A nanobody against a Flavobacteriales thioredoxin domain-containing protein

The target is a thioredoxin domain-containing protein from Flavobacteriales, and the sequence used here may be one domain of it. The binder is a nanobody, a single antibody domain with three binding loops, CDR1 to CDR3. All structures and binding effects described here are computed, and none has been measured.

Target sequence: MKFFKVIIVASLFLFQLNAAQEKADIELNKALAEAKTQKKNVLLVFHASWCGWCKLMEKNMNLPETKPIFDKKFVTTYIDVQERGEKKKLENPGGQELMNTYKGENAGLPFWLILNPKGEVLADSFDSKGENLGSPATPEEVSSFLAKLEKSSKMNKEELQIIQKVFVKKDK

Starting nanobody: QLQLVESGGGLVQAGGSMRLSCAASRNFGLLIYGWHRQAPGKQRELVAKIFFDVTKYADSVKGRFTISRDNTKNTVYLQMNSLKVEDTAVYYCAAHSFSSGITYWGQGTQVTVSS

Backbone model:
């Protein structure tokens, strides 16, 4: 009984020590390869566990009426950044430098890009004034988001109207 | 280990043009490629860097130098136009892994701009 308990505890401890987030370059490369195979683009989203707007954006993209629209056009991948304290272990190694490379260092979260399968930038979450749309919520923010989606993914008007209805918040 | 080999350096007259090449021995993940230079008695400085289609240039070379990448040849180029005597330096190719923080360096190629 004691020997069996020691083995179980040691096994669990070793498993926890090996549970690390995948490197950001590996996650990005996997998403680009999948997008190439499926003839889609990549929706790359930088987020953090404390980020309420990040959770809202993810929810809005994963509703029964929106998820098929996004999945048809995108391989969506998340890179965890800017965690605090003990939650630093949630970060994808290299994620913050990748975000900085895309000029998102001071953008806030969520920060996102649309990439073609060659890794070239088709759109990002900055508006024409250089402000981060984040999780688009105002009519103006959502209008900008829809324009970027249409240009990068060729979503039709019906698809864009569903997305608009889901993302726009009246009491924001 | 990733190997970087520069070529294309040499002697050129001021106002002239030159293209440097950096051949990578293999595709080693998603790397930030760049060119640095070191003039005699000065510190090594960034000239340009590229990640996919995203570029950044030192102010001293903007509008004159262009960094580019050919993924089919694992090669990075620095096109240098309107060269000045102050561009004289050893030019080093670099590849930086943002996941590990490691930077790989070439051995350098001399560029000499004569008046």
């Amino acid at each position: 009984m004691k020997f069996f308990k020691v083995i179980i505890v040691a096994s669990l401890f070793l498993f926890q020590l090996n549970a690390a987030q995948e490197k950001a370059d590996i996650e990005l490369n996997k998403a680009l390869a999948e997008a190439k195979t499926q003839k889609k683009n990549v929706l790359l989203v930088f987020h953090a566990s404390w980020c309420g707007w990040c959770k809202l954006m993810e929810k809005n993209m994963n509703l029964p009426e929106t998820k098929p629209i996004f999945d048809k056009k995108f391989v969506t991948t998340y890179i965890d950044v800017q965690e605090r304290g003990e939650k630093k272990k949630l970060e994808n190694p290299g994620g913050q430098e990748l975000m900085n490379t895309y000029k998102g260092e001071n953008a806030g979260l969520p920060f996102w890009l649309i990439l073609n399968p060659k890794g070239e930038v088709l759109a990002d979450s900055f508006d024409s004034k250089g402000e981060n749309l984040g999780s688009p919520a105002t009519p103006e923010e959502v209008s900008s988001f829809l324009a970027k989606l249409e240009k990068s993914s060729k979503m039709n008007k019906e698809e864009l109207q569903i997305i608009q209805k889901v993302f726009v918040k009246k009491d924001k | 280990q990733l190997q970087l080999v520069e070529s294309g350096g040499g002697l050129v007259q001021a106002g002239g043009s030159m293209r440097l090449s950096c051949a990578a021995s293999r595709n080693f993940g998603l790397l930030i490629y760049g060119w640095h230079r070191q003039a005699p008695g000065k510190q090594r400085e960034l000239v340009a860097k590229i990640f996919f289609d995203v570029t950044k240039y030192a102010d001293s070379v903007k509008g004159r130098f262009t960094i580019s990448r050919d993924n089919t040849k694992n090669t990075v180029y620095l096109q240098m136009n309107s060269l000045k005597v102050e561009d004289t330096a050893v030019y080093y190719c670099a590849a930086h892994s943002f996941s590990s923080g490691i930077t790989y360096w070439g051995q350098g190629t001399q560029v000499t701009v004569s008046s």

Residues are numbered sequentially along each chain, without an antibody numbering scheme. The site on the target has two helical stretches, one bearing A24, D25, L28, N29 and L32, the other E97, L98, T101 and Y102. Loops add K23, P93, G94, K103 and the run from K118 to V121.

In the starting nanobody, L30 of CDR1 lies on the first helical stretch, CDR2 reaches from the helices to the target's K118 to V121 loop, and CDR3 covers the area around target D25 and E97. Each variant is made from, and compared with, the baseline: the best design so far, initially the starting nanobody.

1. F51N, in CDR2, is predicted to impair binding severely. F51 rests on target L28, L98, T101 and Y102, a largely nonpolar patch spanning both helical stretches. With asparagine, the nanobody cannot be placed reliably on the target. A short, polar amide probably covers this patch poorly, and burying it costs hydrogen bonds to water. F51 stays.

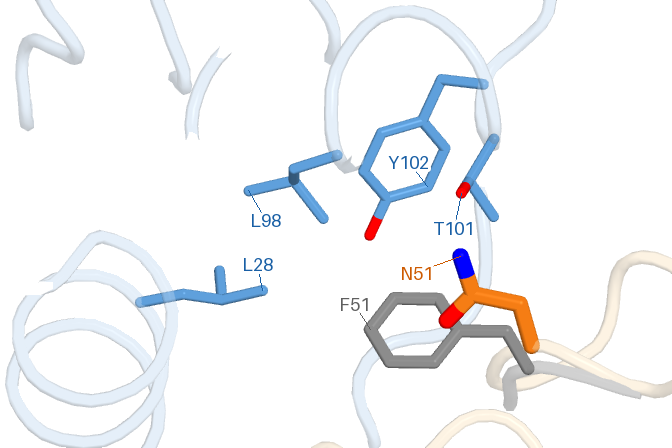
F51N laid onto the baseline pose near target L28, L98, T101 and Y102, with the old side chain gray, the new one orange and target residues blue. The close-ups each come from a single predicted structure, whose polar contacts are dashed; the text follows the consensus of the predictions, so the two can differ.

2. S99K, in CDR3, gives a large predicted loss. The serine lies against target K23 and hydrogen bonds to D25, whereas the lysine variant has no dependable bound arrangement. Lysine could in principle pair with D25, but its length may crowd this spot and its charge may repel K23. The baseline is unchanged.

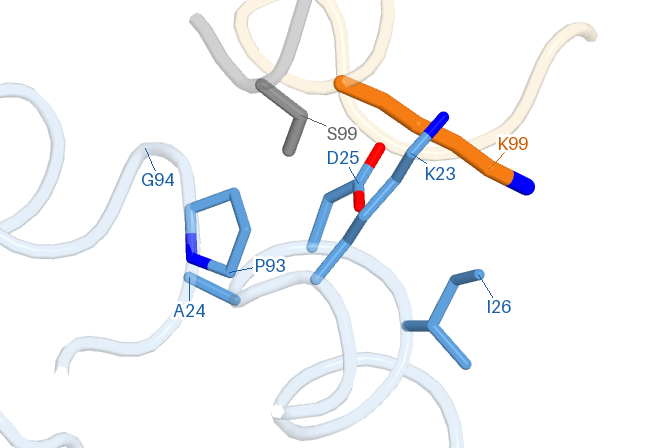
S99K laid onto the baseline pose beside target K23, D25, P93 and G94.

3. D53G + V54I, both in CDR2, is computed to be unfavorable. D53 contacts target E120 and hydrogen bonds to the backbone of V121, while V54 leans on target Y102. The variant's contacts are too uncertain to describe. Glycine removes the hydrogen-bonding side chain and isoleucine adds bulk, so either could be responsible. Neither is kept.

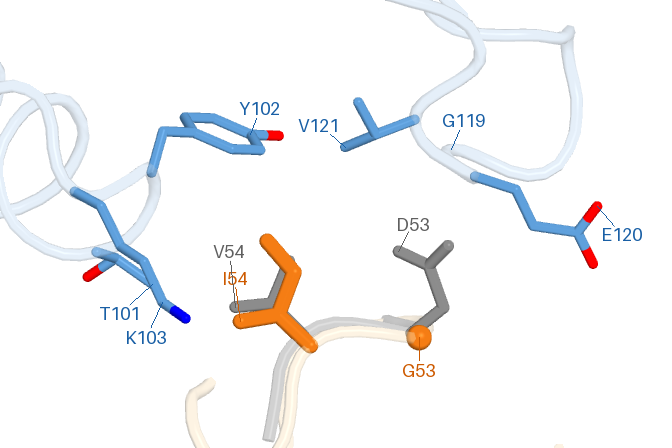
D53G + V54I with target Y102, K103, E120 and V121.

4. With F52H + K56D, both in CDR2, the modelled interface improves. F52 lies against target L32, K118 and G119; histidine keeps the G119 contact, gives up L32 and hydrogen bonds to the backbone of K118. K56 has no steady partner, and the aspartate replacing it just grazes target K103. The new hydrogen bond may help, as may a negative charge near that lysine, but their shares cannot be separated. This double mutant becomes the baseline.

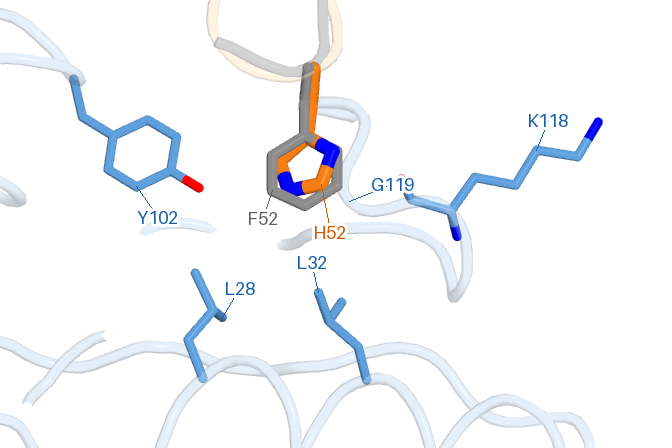
F52H with target L28, L32, Y102, K118 and G119.

5. D53K is predicted to destabilize the complex greatly. The aspartate sits beside target E120, so a positive charge might seem a natural fit, yet the lysine variant yields no trustworthy pose. D53 also hydrogen bonds to the backbone of target V121. A carboxylate can accept a bond from a backbone NH and lysine's ammonium group cannot, which may matter more than the neighboring charge. D53 is retained.

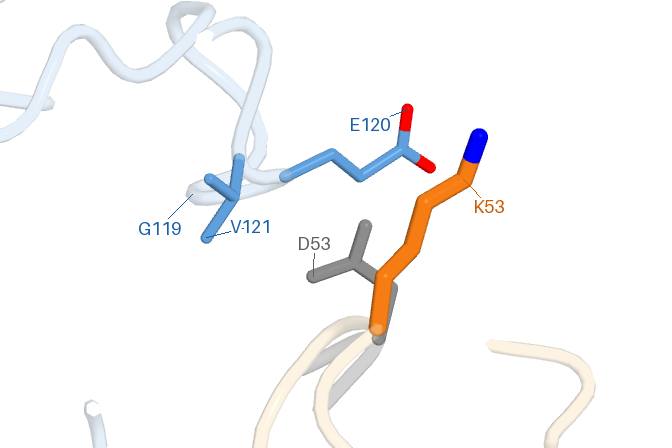
D53K beside target G119, E120 and V121.

6. H52G + H96Y, in CDR2 and CDR3 respectively, is computed to be strongly unfavorable. In the baseline, H52 hydrogen bonds to the backbone of target K118 and touches G119, and H96 hydrogen bonds to target E97. No clear binding mode emerges once both are replaced. Glycine may loosen CDR2, or tyrosine may fit poorly beside E97, and the pair does not tell us which. Both mutations are discarded.

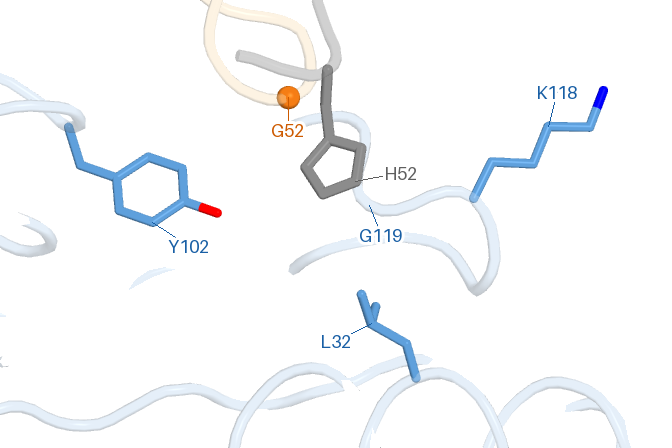
H52G laid onto the baseline pose near target L32, Y102, K118 and G119.

7. H52P brings a predicted gain. Proline loses the hydrogen bond to target K118 but still rests on G119. Contacts shift elsewhere too: binder L30 trades target D25 for the nonpolar L32, and binder F51 loses contact with target L28. The hydrogen bond is evidently dispensable in the model. Proline's compact ring restricts the backbone and may hold CDR2 in a shape that seats the nanobody better. The baseline now carries P52 and D56.

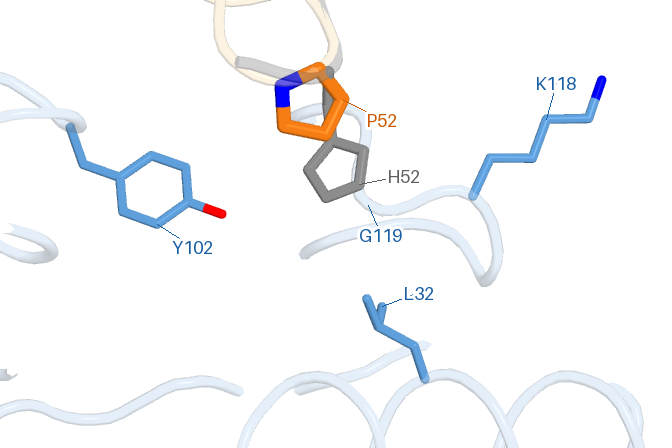
H52P with target L32, Y102, K118 and G119.

8. H96T is predicted to impair binding. The histidine hydrogen bonds to target E97, while threonine makes no lasting contact with the target. Threonine can also donate a hydrogen bond, but its hydroxyl sits close to the backbone and probably cannot reach the glutamate. H96 stays.

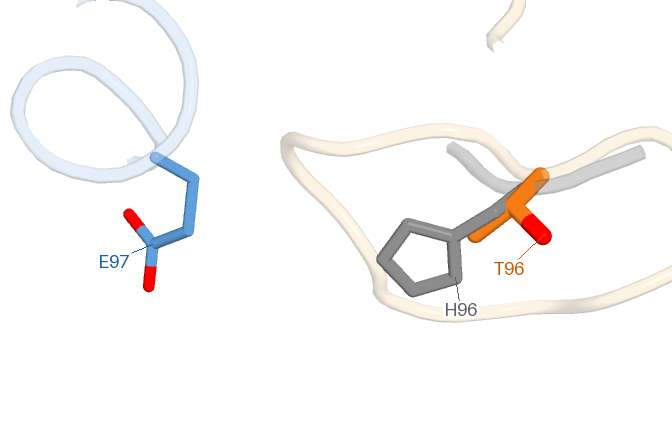
H96T and target E97.

9. S99G is computed to be favorable. The serine contacts target K23 and D25 and hydrogen bonds to D25; glycine only brushes K23, D25 and P93. These lighter contacts do not explain the gain. Glycine takes up the least room and allows backbone angles that other residues resist, so it may let CDR3 settle with less strain. G99 joins P52 and D56 in the baseline.

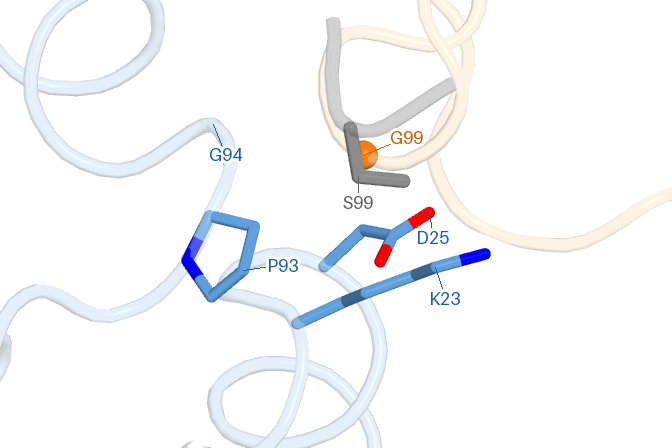
S99G with target K23, D25, P93 and G94.

10. With G99Y, the modelled interface deteriorates sharply. Glycine's light contact with target K23, D25 and P93 gives way to a complex whose geometry is uncertain. Tyrosine and lysine differ in chemistry, yet both are large and both fare badly here, which suggests that position 99 has little room. The baseline keeps its glycine.

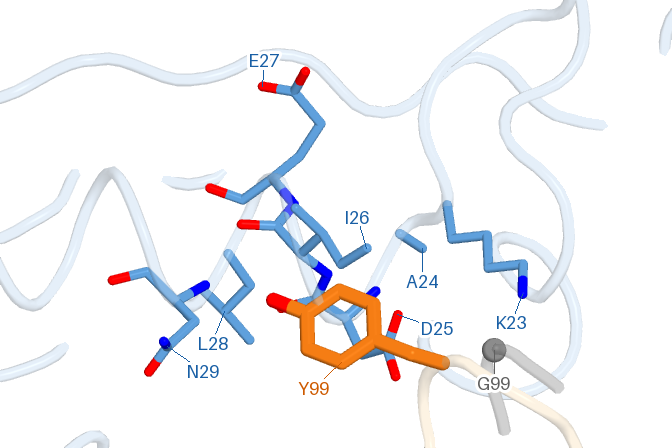
G99Y laid onto the baseline pose beside target residues K23 to N29.

11. F51L produces a large predicted loss. In the current baseline F51 lies on target L98, T101 and Y102, and with leucine no convincing pose is found. Leucine is nonpolar, so hydrophobicity alone seems insufficient. The patch probably needs the reach and flat face of the phenyl ring, and F51 remains.

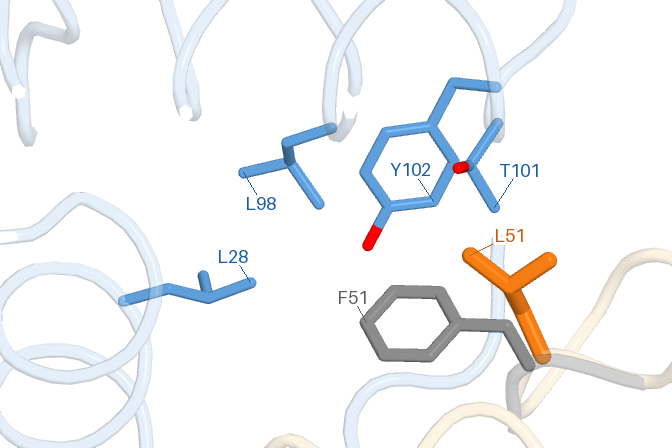
F51L laid onto the baseline pose near target L28, L98, T101 and Y102.

12. L30T, in CDR1, is predicted to destabilize the complex. Leucine lies across target L28, N29 and L32, and threonine keeps the first two but loses L32. The shorter, more polar side chain presumably buries less of the nonpolar face of this helix. The mutation is not carried forward.

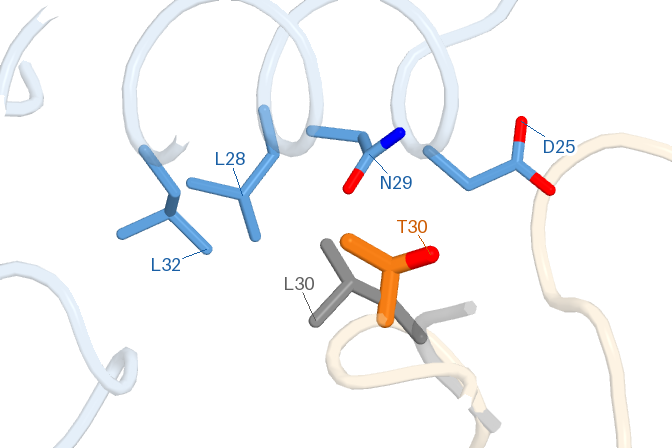
L30T with target D25, L28, N29 and L32.

13. F98N, in CDR3, is computed to be highly unfavorable. F98 bridges the two helical stretches, touching target A24 and D25 on one side and G94, E97 and L98 on the other. The asparagine variant cannot be positioned with confidence. The small A24 and G94 likely leave space that a ring fills and a short amide does not. F98 is kept.

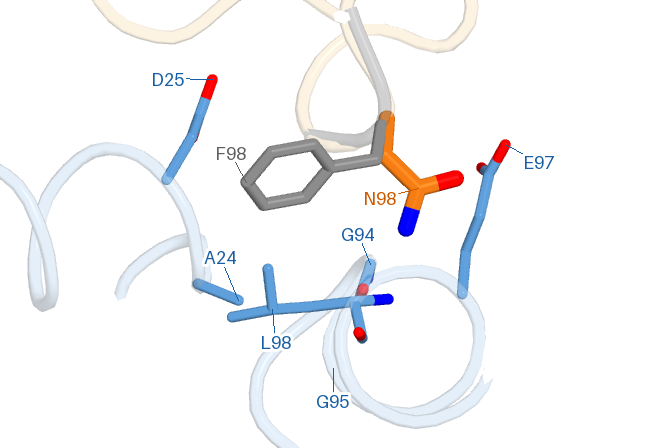
F98N laid onto the baseline pose among target A24, D25, G94, E97 and L98.

14. F51Y is predicted to impair binding greatly. Tyrosine retains the ring that covers target L98, T101 and Y102 and adds only a hydroxyl, yet the model no longer settles on a reliable complex. That hydroxyl may collide with a neighbor or be buried without a partner. An aromatic ring is apparently not enough either, and the baseline stands.

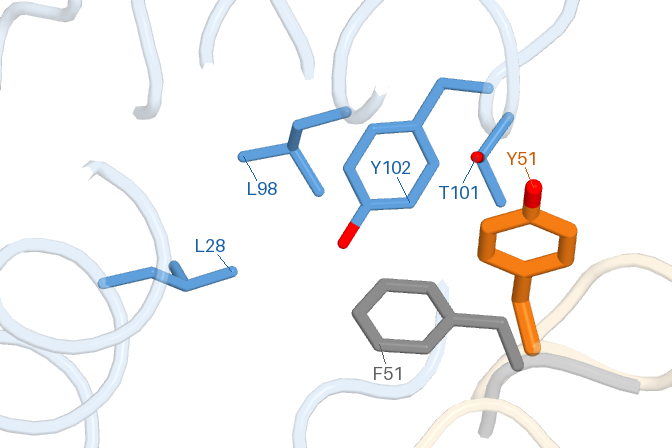
F51Y laid onto the baseline pose near target L28, L98, T101 and Y102.

15. With I32Y, in CDR1, the modelled interface deteriorates severely. I32 rests against target T101 in the baseline, while the tyrosine variant's placement is unresolved. The much longer side chain may fail to fit against the helix and disturb the contacts around it, though one substitution cannot separate size from polarity. I32 stays.

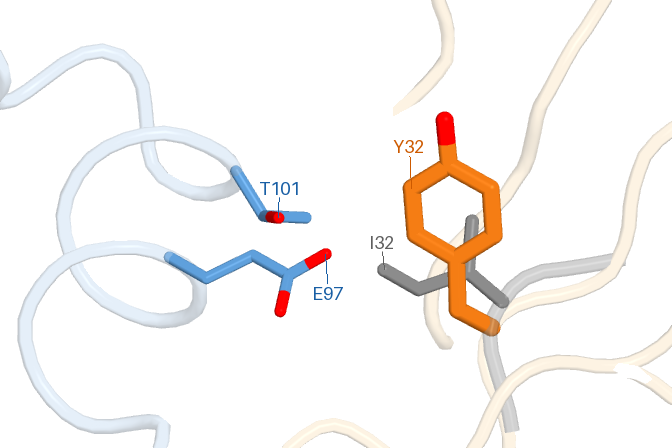
I32Y beside target E97 and T101.

16. P52R leads to a large predicted loss. Proline sits against target G119, and arginine leaves no well-defined bound pose. It removes proline's backbone restraint and brings a long, positive side chain near target K118, either of which could be costly. P52 remains in the baseline.

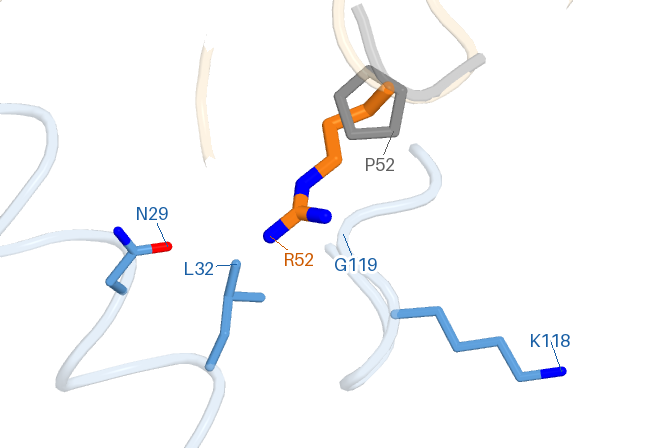
P52R with target N29, L32, K118 and G119.

17. S100I, in CDR3, is computed to be unfavorable. Serine and isoleucine both merely skim target K23, so the contacts offer no explanation. A branched, nonpolar side chain at the rim may stay exposed to water or alter the loop's preferred shape. The serine is retained.

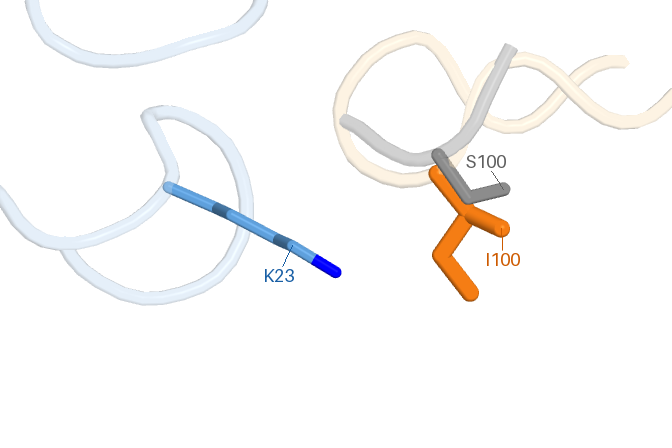
S100I and target K23.

18. F51V is predicted to destabilize the complex strongly. Valine replaces the ring lying on target L98, T101 and Y102, and no credible docked arrangement results. Shorter even than leucine, it probably cannot span the patch. Together with the asparagine, leucine and tyrosine variants, this points to a close fit for phenylalanine in both shape and polarity. The baseline is unchanged.

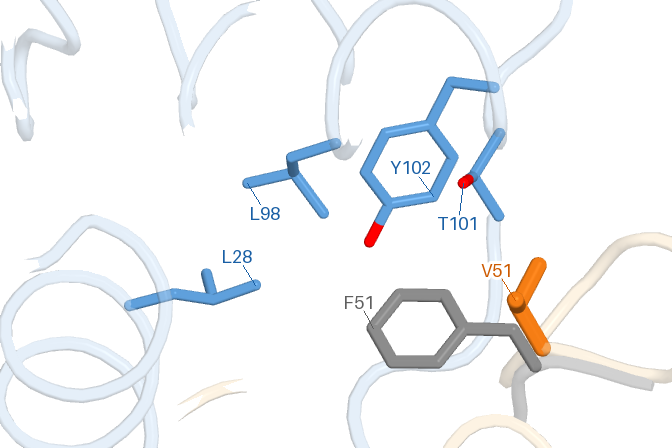
F51V laid onto the baseline pose near target L28, L98, T101 and Y102.

The best design overall is variant 9, which differs from the starting nanobody by F52P + K56D + S99G. It represents a large predicted gain over the start, although confidence in its modelled interface is only moderate.

Final nanobody: QLQLVESGGGLVQAGGSMRLSCAASRNFGLLIYGWHRQAPGKQRELVAKIFPDVTDYADSVKGRFTISRDNTKNTVYLQMNSLKVEDTAVYYCAAHSFGSGITYWGQGTQVTVSS

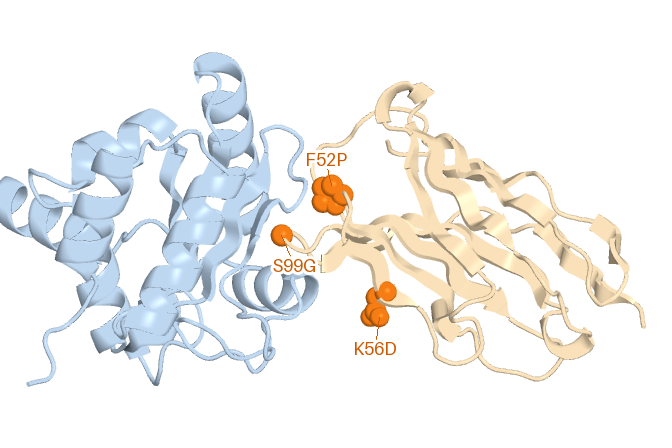
The whole final complex, with the target pale blue, the binder pale orange and the side chains that differ from the start as orange spheres.

For this target, the predictions favor a nonpolar core laid across both helical stretches. Binder F51 covers target L98, T101 and Y102, and binder F98 fits among target A24, D25, G94, E97 and L98. Phenylalanine is preferred at both, with the fuller evidence at 51. Aliphatic side chains flank them: L30 reaches target L32, I32 meets T101, and V54 meets Y102, though V54 is never varied alone.

Around this core, the predictions favor hydrogen-bonding groups of suitable kind and reach: binder D53 for the backbone of target V121, and binder H96 for target E97. The backbone of binder T55 also bonds to target K103 in the final model. Proline at binder position 52 and glycine at 99 do best, probably through loop shape and compactness, even though each gives up a hydrogen bond. D56 is part of the best design, but its own contribution is untested.

The predictions argue against smaller or more polar replacements at binder positions 30, 51 and 98, bulky residues at 32 and 99, long positive side chains at 52 and 53, a short side chain at 96, and isoleucine at 100.